# A nanobody against the Mor domain protein of Caldovatus sediminis

The starting design is a 120-residue nanobody that sits against helices of its target, a Mor transcription activator domain-containing protein from Caldovatus sediminis. All structures and binding effects described here are computed, and none has been measured.

Target sequence: MVEIPPPAELSRLAALIGGEATLRLIEAHGGTRIFVPARPNQGHPLARTIGLEAARALAAEWGSTWLKVPLCRHWRVRVYRARGESYKAIARRLGMDESGVWRILHAARMTGEARQTDLFSET

Starting nanobody: QVQLQESGGGLVQPGGSLRLSCAASGSILSLYSVGWYRQDPGKGRELVALILRVGNTYYAGSVKGRFTISRDNAKNTVYLEMSSLKPEDTAVYYCNAGRLLIRSAELDFWGQGTQVTVSS

A model of the two together, with the target as the first chain:
């Protein structure tokens, strides 16, 4: 599912919990903030969203604080398009018009922006 | 508020080694996740090594097994040990410290960069 590498602003988050869990967090809470408890359990909404192991990793690094979750429309547009969703479906899903979807996809093809490769834990 | 100073760059032959240092002032660096980024002219910055506040480390595939990031709290410094250097490792290397898992221009701090050149 990590067909499109996450943007650089999500690099620490994606390193910690992986691209899939990062996407789930953005989908569930993008544009809002969430409280990261010091010791999440399986019943906590965060753990239900990204899984208990990922929630515990997040808590160890960022616990007892609020995390402002970005919307990341540019990344999500590219991910959904790579999964075969139409411009119309993407626009409806993200609450934007089709021309906005087109501009994101067209601009990404025209930029020479460096891609962030997957990160691998050594330990 | 946090000021970062990179050092340790230079010219090295392929297969050689360098150690980059990122020394901090104005705050305790162990309160931050710290990354080493590199940048070719005209391109964006690539994260090559990351050490989280809790000590976990992560590496880009192109440098895994050759680079090691570490933290010395007593010296308020983060290191990047680079070995088996290749010409493609040539870049300006930047240290970045951030308190958030999601990078923020207001809450992230960058050093000025140090040049690493691996001659062919």
């Amino acid at each position: 599912m990590v067909e499109i590498p996450p943007p650089a602003e999500l690099s620490r988050l994606a390193a910690l919990i992986g691209g899939e869990a990062t996407l789930r967090l953005i989908e569930a809470h993008g544009g809002t903030r969430i409280f990261v408890p010091a010791r999440p359990n399986q019943g906590h909404p965060l753990a239900r969203t990204i899984g208990l192991e990922a929630a515990r990793a997040l808590a160890a690094e960022w616990g007892s604080t609020w995390l402002k979750v970005p919307l990341c429309r540019h990344w999500r547009v590219r991910v959904y398009r790579a999964r075969g969703e139409s411009y119309k479906a993407i626009a409806r899903r993200l609450g934007m018009d089709e021309s906005g979807v087109w501009r994101i996809l067209h601009a990404a093809r025209m930029t020479g922006e460096a891609r962030q490769t997957d990160l691998f834990s050594e330990t | 508020q946090v000021q970062l100073q990179e050092s340790g760059g230079g010219l090295v032959q392929p297969g050689g080694s360098l150690r980059l240092s990122c020394a901090a002032s104005g705050s305790i660096l162990s309160l931050y996740s710290v990354g080493w980024y590199r940048q070719d002219p005209g391109k964006g910055r690539e994260l090559v090594a990351l050490i989280l506040r809790v000590g976990n480390t992560y590496y880009a595939g192109s440098v895994k097994g050759r680079f090691t990031i570490s933290r010395d709290n007593a010296k308020n410094t983060v290191y990047l040990e680079m070995s088996s250097l290749k010409p493609e490792d040539t870049a300006v290397y930047y240290c970045n410290a951030g308190r958030l898992l999601i990078r923020s221009a207001e809450l992230d701090f960058w050093g000025q960069g140090t040049q690493v050149t691996v001659s062919s």

Residues are numbered sequentially along each chain, without an antibody numbering scheme. The binder's S33 in CDR1 and N96 in CDR3 hydrogen-bond to target R12, and its D108 forms a salt bridge with the same arginine. CDR3 residues L100, L101 and I102 cover a hydrophobic patch that includes target L13, L16, W62 and L67. CDR2 reaches target A15 and E61 and, with the framework, touches the target's C-terminal tail.

Each variant carries one or more swaps made on the incumbent, the best design so far, and is compared with it.

## Around target R12

Given D108E in CDR3, the variant is expected to roughly equal the incumbent in binding the target. Glutamate is one carbon longer than aspartate but keeps the negative charge and the salt bridge to target R12. Some contacts from binder L47 and Y58 to the target's tail disappear, apparently at little cost. The starting design remains the incumbent.

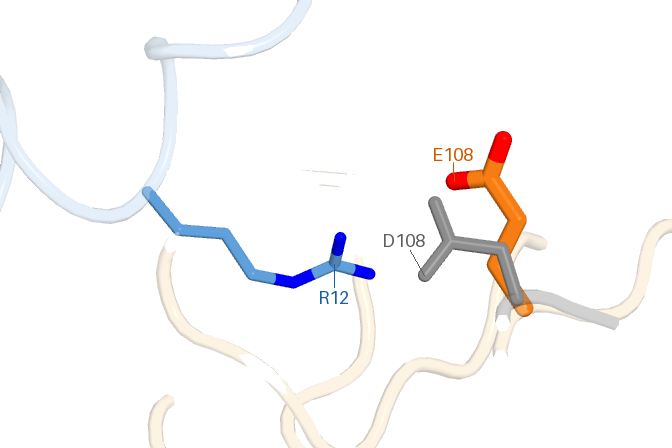
D108E beside target R12, with the old side chain in gray, the new one in orange and the target in blue. These views use one predicted model apiece and draw its polar contacts as dashes; a bond that most other predictions lack is treated as absent in the text.

Introducing G98I into CDR3 decreases the binder's predicted affinity. The glycine only grazes target R12, and with isoleucine the complex has no reliable pose. A branched side chain may crowd the arginine, although there are no new contacts to check this against.

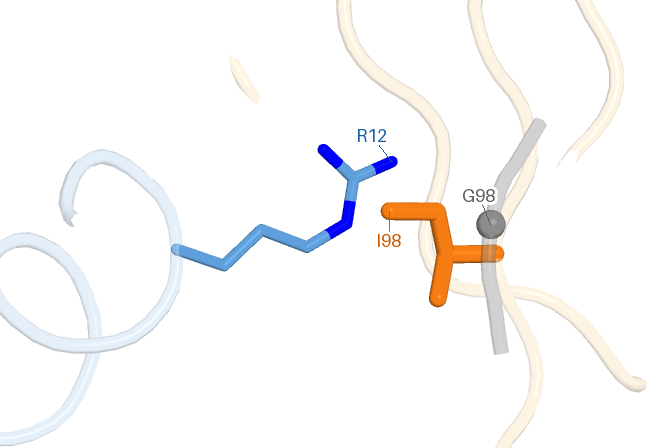
G98I with target R12.

The modelled grip of the S33A variant loosens. This CDR1 serine hydrogen-bonds to target R12, and alanine lacks the hydroxyl to do so. That loss is a plausible cause, but the variant's placement is too uncertain to confirm it.

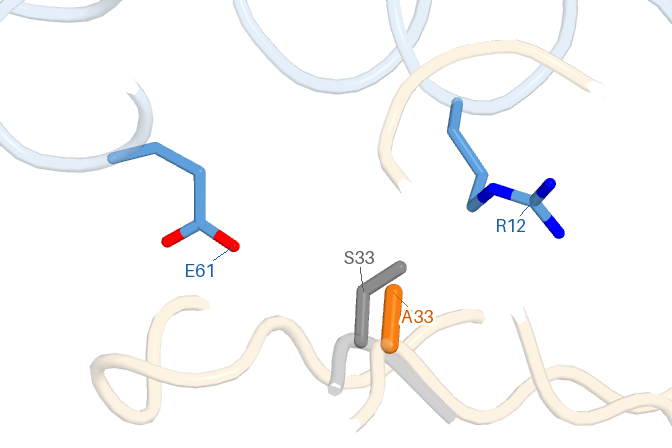
S33A with target R12 and E61.

Relative to the incumbent, D108F is predicted to disfavor complex formation. Phenylalanine cannot form the salt bridge to target R12, and no dependable pose emerges. Since glutamate is tolerated here, the negative charge probably matters more than the exact side-chain length.

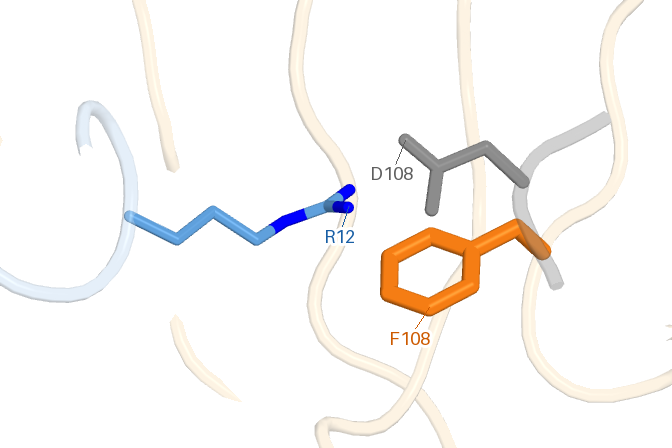
D108F with target R12.

Given S33P, Y59M and D108V together, the variant is expected to fall short of the incumbent. The swaps at 33 and 108 remove polar partners of target R12. In CDR2, Y59 originally makes a backbone hydrogen bond with target F120 and rests against E122. The new complex cannot be placed with confidence, and no single swap can be blamed. The starting design is still the incumbent.

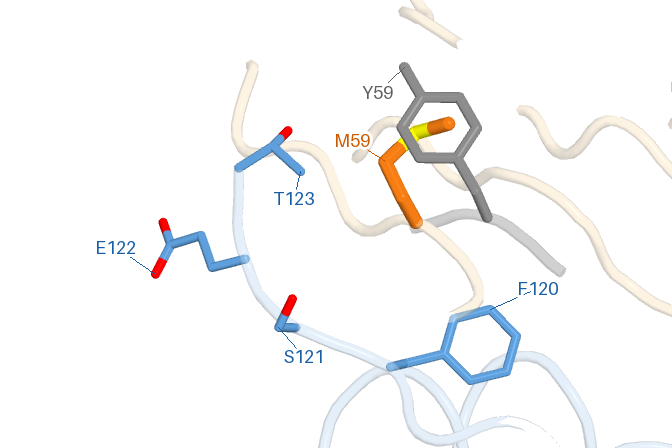
Y59M with target F120, S121, E122 and T123.

## CDR2 and CDR3 along the target's first helix

Introducing Y58L into CDR2 increases the predicted affinity. The tyrosine lies against target A15, F120 and S121, whereas the leucine touches A15, L119 and F120. Binder L52 gains contact with target R12 and A15, and binder L100 gains a backbone hydrogen bond to R12, while hydrogen bonds from binder R53, K64 and L101 are lost. The smaller, nonpolar side chain may let the nanobody settle more snugly on the helix. This variant becomes the incumbent.

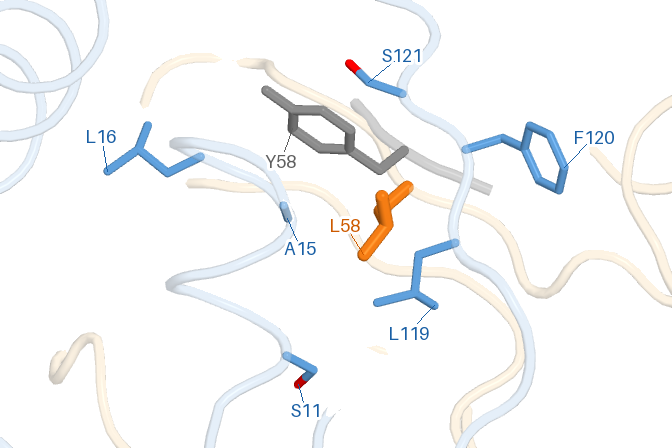
Y58L with target S11, A15, L16, L119, F120 and S121.

With R103P in CDR3, the modelled grip tightens. The arginine rests against target E9 and R12, putting its positive charge close to that of R12. Proline touches both residues without the charge, though it gives up a backbone hydrogen bond to E9, and binder I102 loses contact with target L13. Relief of repulsion and a stiffer loop may both contribute. R103P joins Y58L in the incumbent.

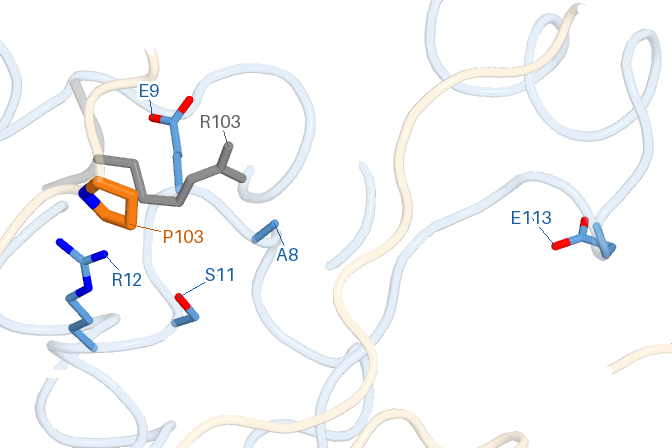
R103P with target A8, E9, S11, R12 and E113.

Relative to the incumbent, G98F is predicted to strongly disfavor complex formation. Where glycine barely reaches target R12, the phenyl ring presses against it, and binder S33 and L52 both lose their contact with that arginine. The new contact seems to come at the expense of those already surrounding R12.

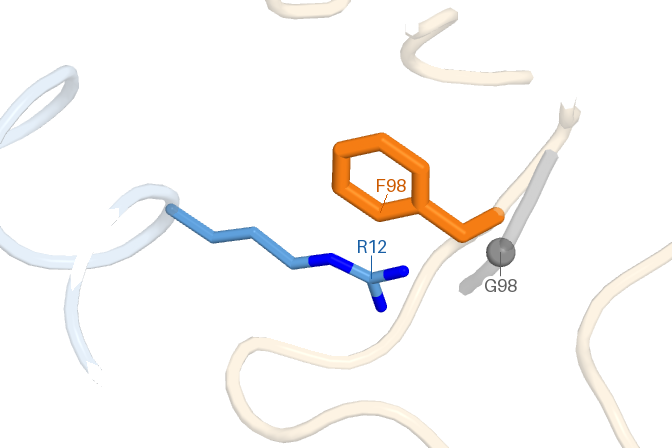
G98F with target R12.

## The hydrophobic patch and the neighboring R12 pocket

Given S33N, R99K and L101I, the variant is expected to surpass the incumbent. In CDR1, asparagine lies against target R12, as serine does by this stage. In CDR3, lysine 99 brushes R12, while the arginine it replaces brushes both R12 and W62. Isoleucine 101 keeps the leucine's contacts with target R12, L13, W62 and L67 and adds L16. Fuller coverage of the hydrophobic patch could explain the gain, but none of the swaps is tested alone. All three are carried forward.

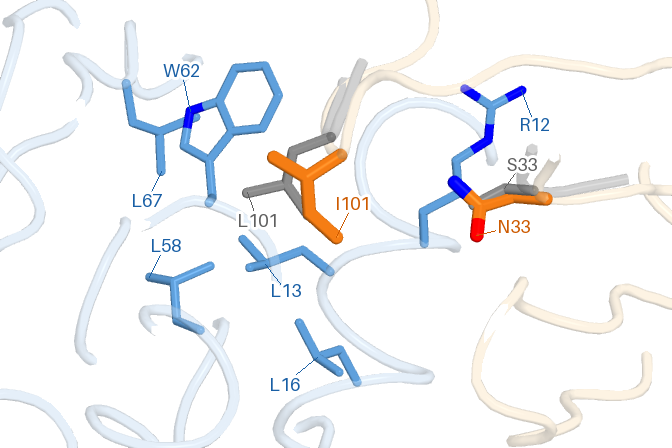
L101I and S33N with target R12, L13, L16, L58, W62 and L67.

Introducing G98T sharply decreases the predicted affinity. Threonine turns the glycine's glancing touch on target R12 into direct packing, while binder I101 loses target L16 and binder P103 loses R12. Even a modest, polar side chain appears to disturb how CDR3 sits.

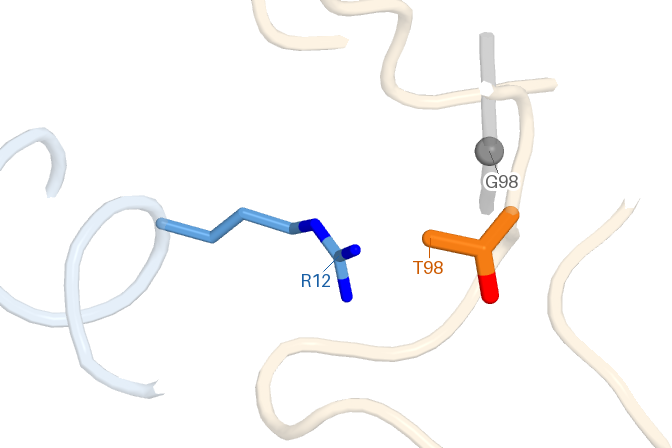
G98T with target R12.

When G98F is made on this newer incumbent, the modelled grip loosens greatly. The ring again meets target R12, which loses contact with binder N33 and L52. Binder K99 gains a backbone hydrogen bond to target W62, but L100 no longer rests on that tryptophan. Taken together, the swaps at 98 suggest that the loop needs glycine's small size, or perhaps its backbone freedom.

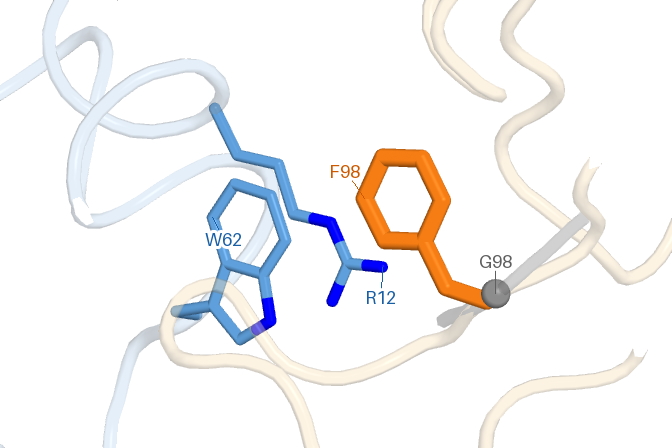
G98F with target R12 and W62.

Relative to the incumbent, the combination of L58Y, I101S and I102P is predicted to strongly disfavor complex formation. Binder position 58 goes from packing on target S11 and A15 to skimming P5, P6 and A15. Serine 101 retains only W62 from the isoleucine's broad footprint, and position 102 trades target P70 for E9.

The pose shifts and binder L100 loses target W62. New hydrogen bonds from binder N33 to target E61 and from binder N56 to the backbone of target L16 do not compensate. Stripping hydrophobic bulk from the patch is a likely cost, though the swaps cannot be separated.

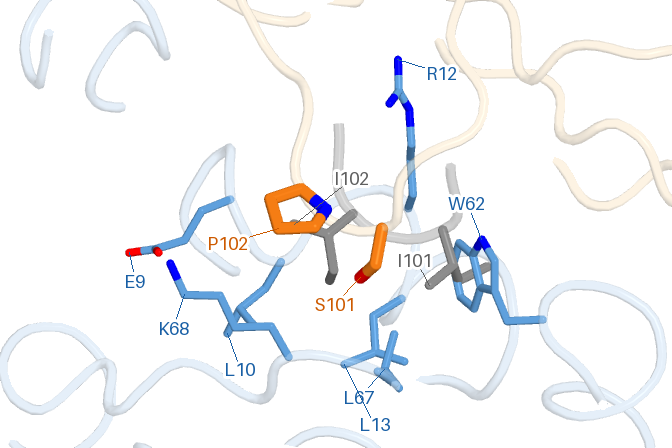
I101S and I102P with target E9, L10, R12, L13, W62, L67 and K68.

Given L100E in CDR3, the variant is expected to bind about as well as the incumbent. Like leucine, glutamate lies against target W62 and keeps the backbone hydrogen bond to R12. That bond needs no particular side chain, and glutamate's carbon stem may supply enough packing. The incumbent keeps L100.

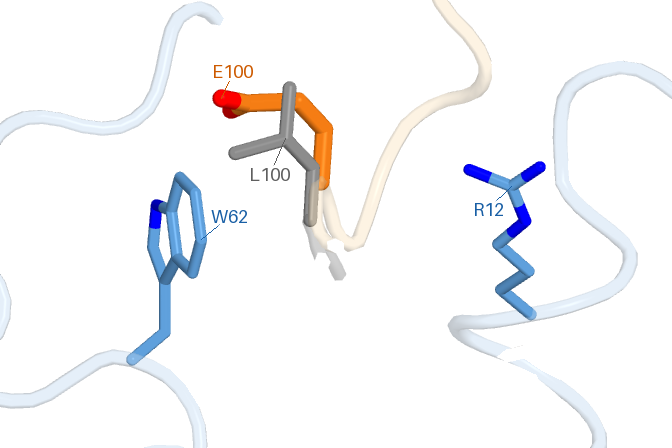
L100E with target R12 and W62.

## Positions flanking the patch

Introducing P103Y decreases the predicted affinity. Proline rests on target R12, whereas tyrosine touches E9 and T123 and restores the backbone hydrogen bond to E9. Binder I101 gains a backbone hydrogen bond with target L13 and contact with target L58, and binder I102 reaches target L10. These added contacts do not explain the decline. Tyrosine is also uncharged, so proline's advantage may lie partly in its compact, rigid shape.

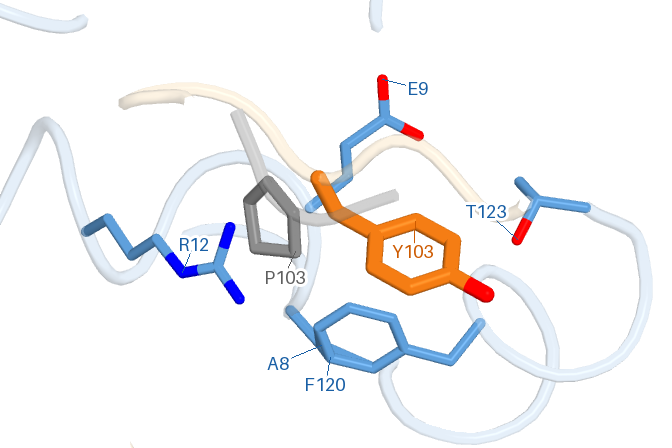
P103Y with target A8, E9, R12, F120 and T123.

The modelled grip of the binder's L58R variant loosens. Leucine sits on target S11 and A15, while arginine touches P6, A14 and A15 in a shifted pose. This stretch of small target residues offers no acidic partner among those contacts, and it seems to suit a compact aliphatic group better than arginine or tyrosine.

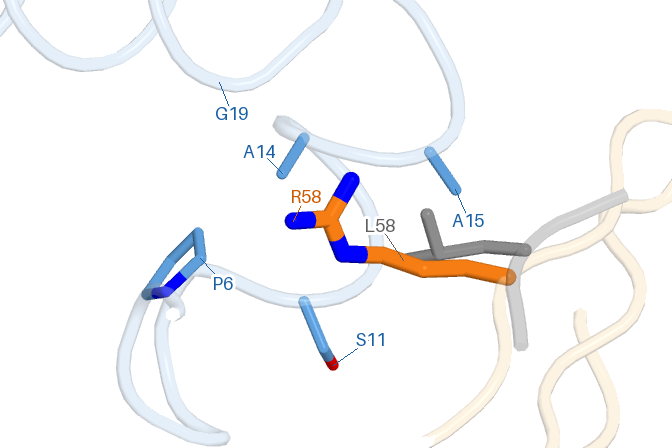
L58R with target P6, S11, A14, A15 and G19.

Relative to the incumbent, restoring starting residues through N33S, L58Y and I101L is predicted to strongly disfavor complex formation. Serine 33 still touches target R12, and leucine 101 reaches the same residues as isoleucine. Tyrosine 58 keeps target A15 but loses S11, and binder R53 gains contact with target E61. Such small differences do not account for so large a drop. The result supports the incumbent's residues as a set and agrees with the earlier preference for leucine at 58.

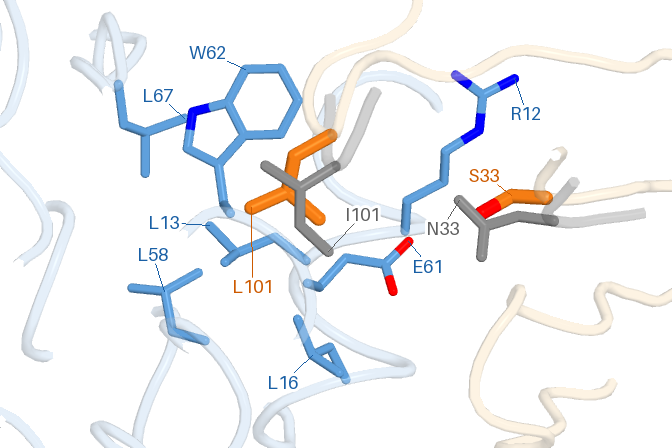
I101L and N33S with target R12, L13, L16, L58, E61, W62 and L67.

Given N33F, the variant is expected to fall short of the incumbent. Phenylalanine keeps the asparagine's contact with target R12 and also reaches E61. Binder R53 gains hydrogen bonds to target E61, but binder I101 loses target L16. A large nonpolar ring between charged residues may fit poorly, and the alanine result also points toward a polar side chain here.

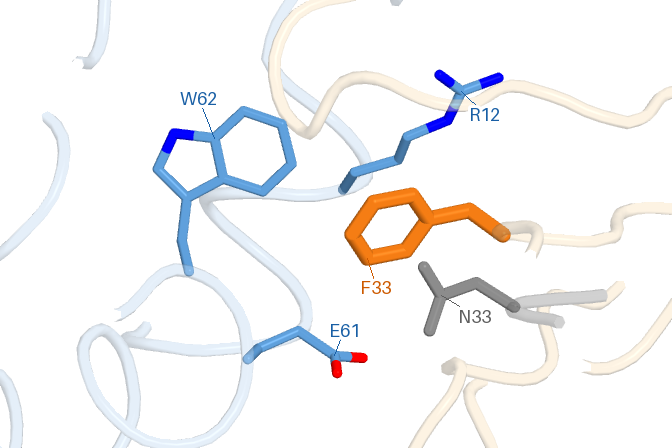
N33F with target R12, E61 and W62.

## The resulting interface

The best design carries S33N, Y58L, R99K, L101I and R103P. It is predicted to bind far better than the starting design, and its interface is modelled with confidence.

Final nanobody: QVQLQESGGGLVQPGGSLRLSCAASGSILSLYNVGWYRQDPGKGRELVALILRVGNTLYAGSVKGRFTISRDNAKNTVYLEMSSLKPEDTAVYYCNAGKLIIPSAELDFWGQGTQVTVSS

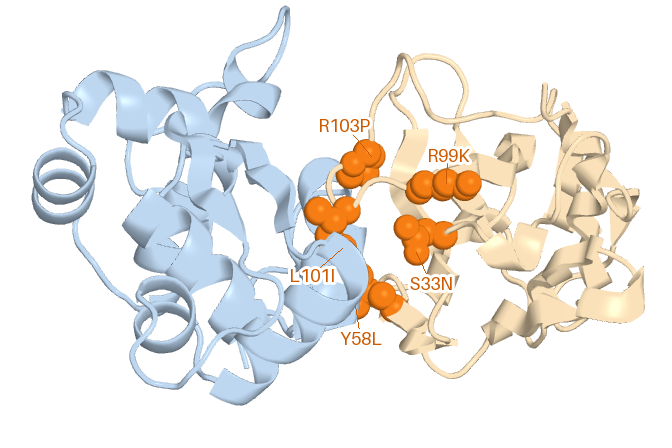
The whole final complex, with the target in pale blue, the binder in pale orange and the side chains that differ from the start as orange spheres.

The predictions favor a binder built around target R12. An acidic residue at 108 supplies the salt bridge, N96 adds a hydrogen bond, and position 33 does best with a small polar side chain. Glycine at 98 appears to leave the arginine room, while proline at 103 packs beside it without a competing charge.

On the hydrophobic patch, the models favor aliphatic side chains, with binder I101 spanning target L13, L16, W62 and L67 and binder I102 resting on target P70. Position 100 accepts leucine or glutamate. In CDR2, leucine at 58 suits target S11 and A15, L52 lies along the same helix, and R53 pairs with target E61.

The predictions argue against adding a side chain at 98, losing the acid at 108, making 33 nonpolar, or placing tyrosine or arginine at 58 or 103. Extra contacts often accompany weaker predicted binding, so the fit around target R12 and the patch appears to be the better guide.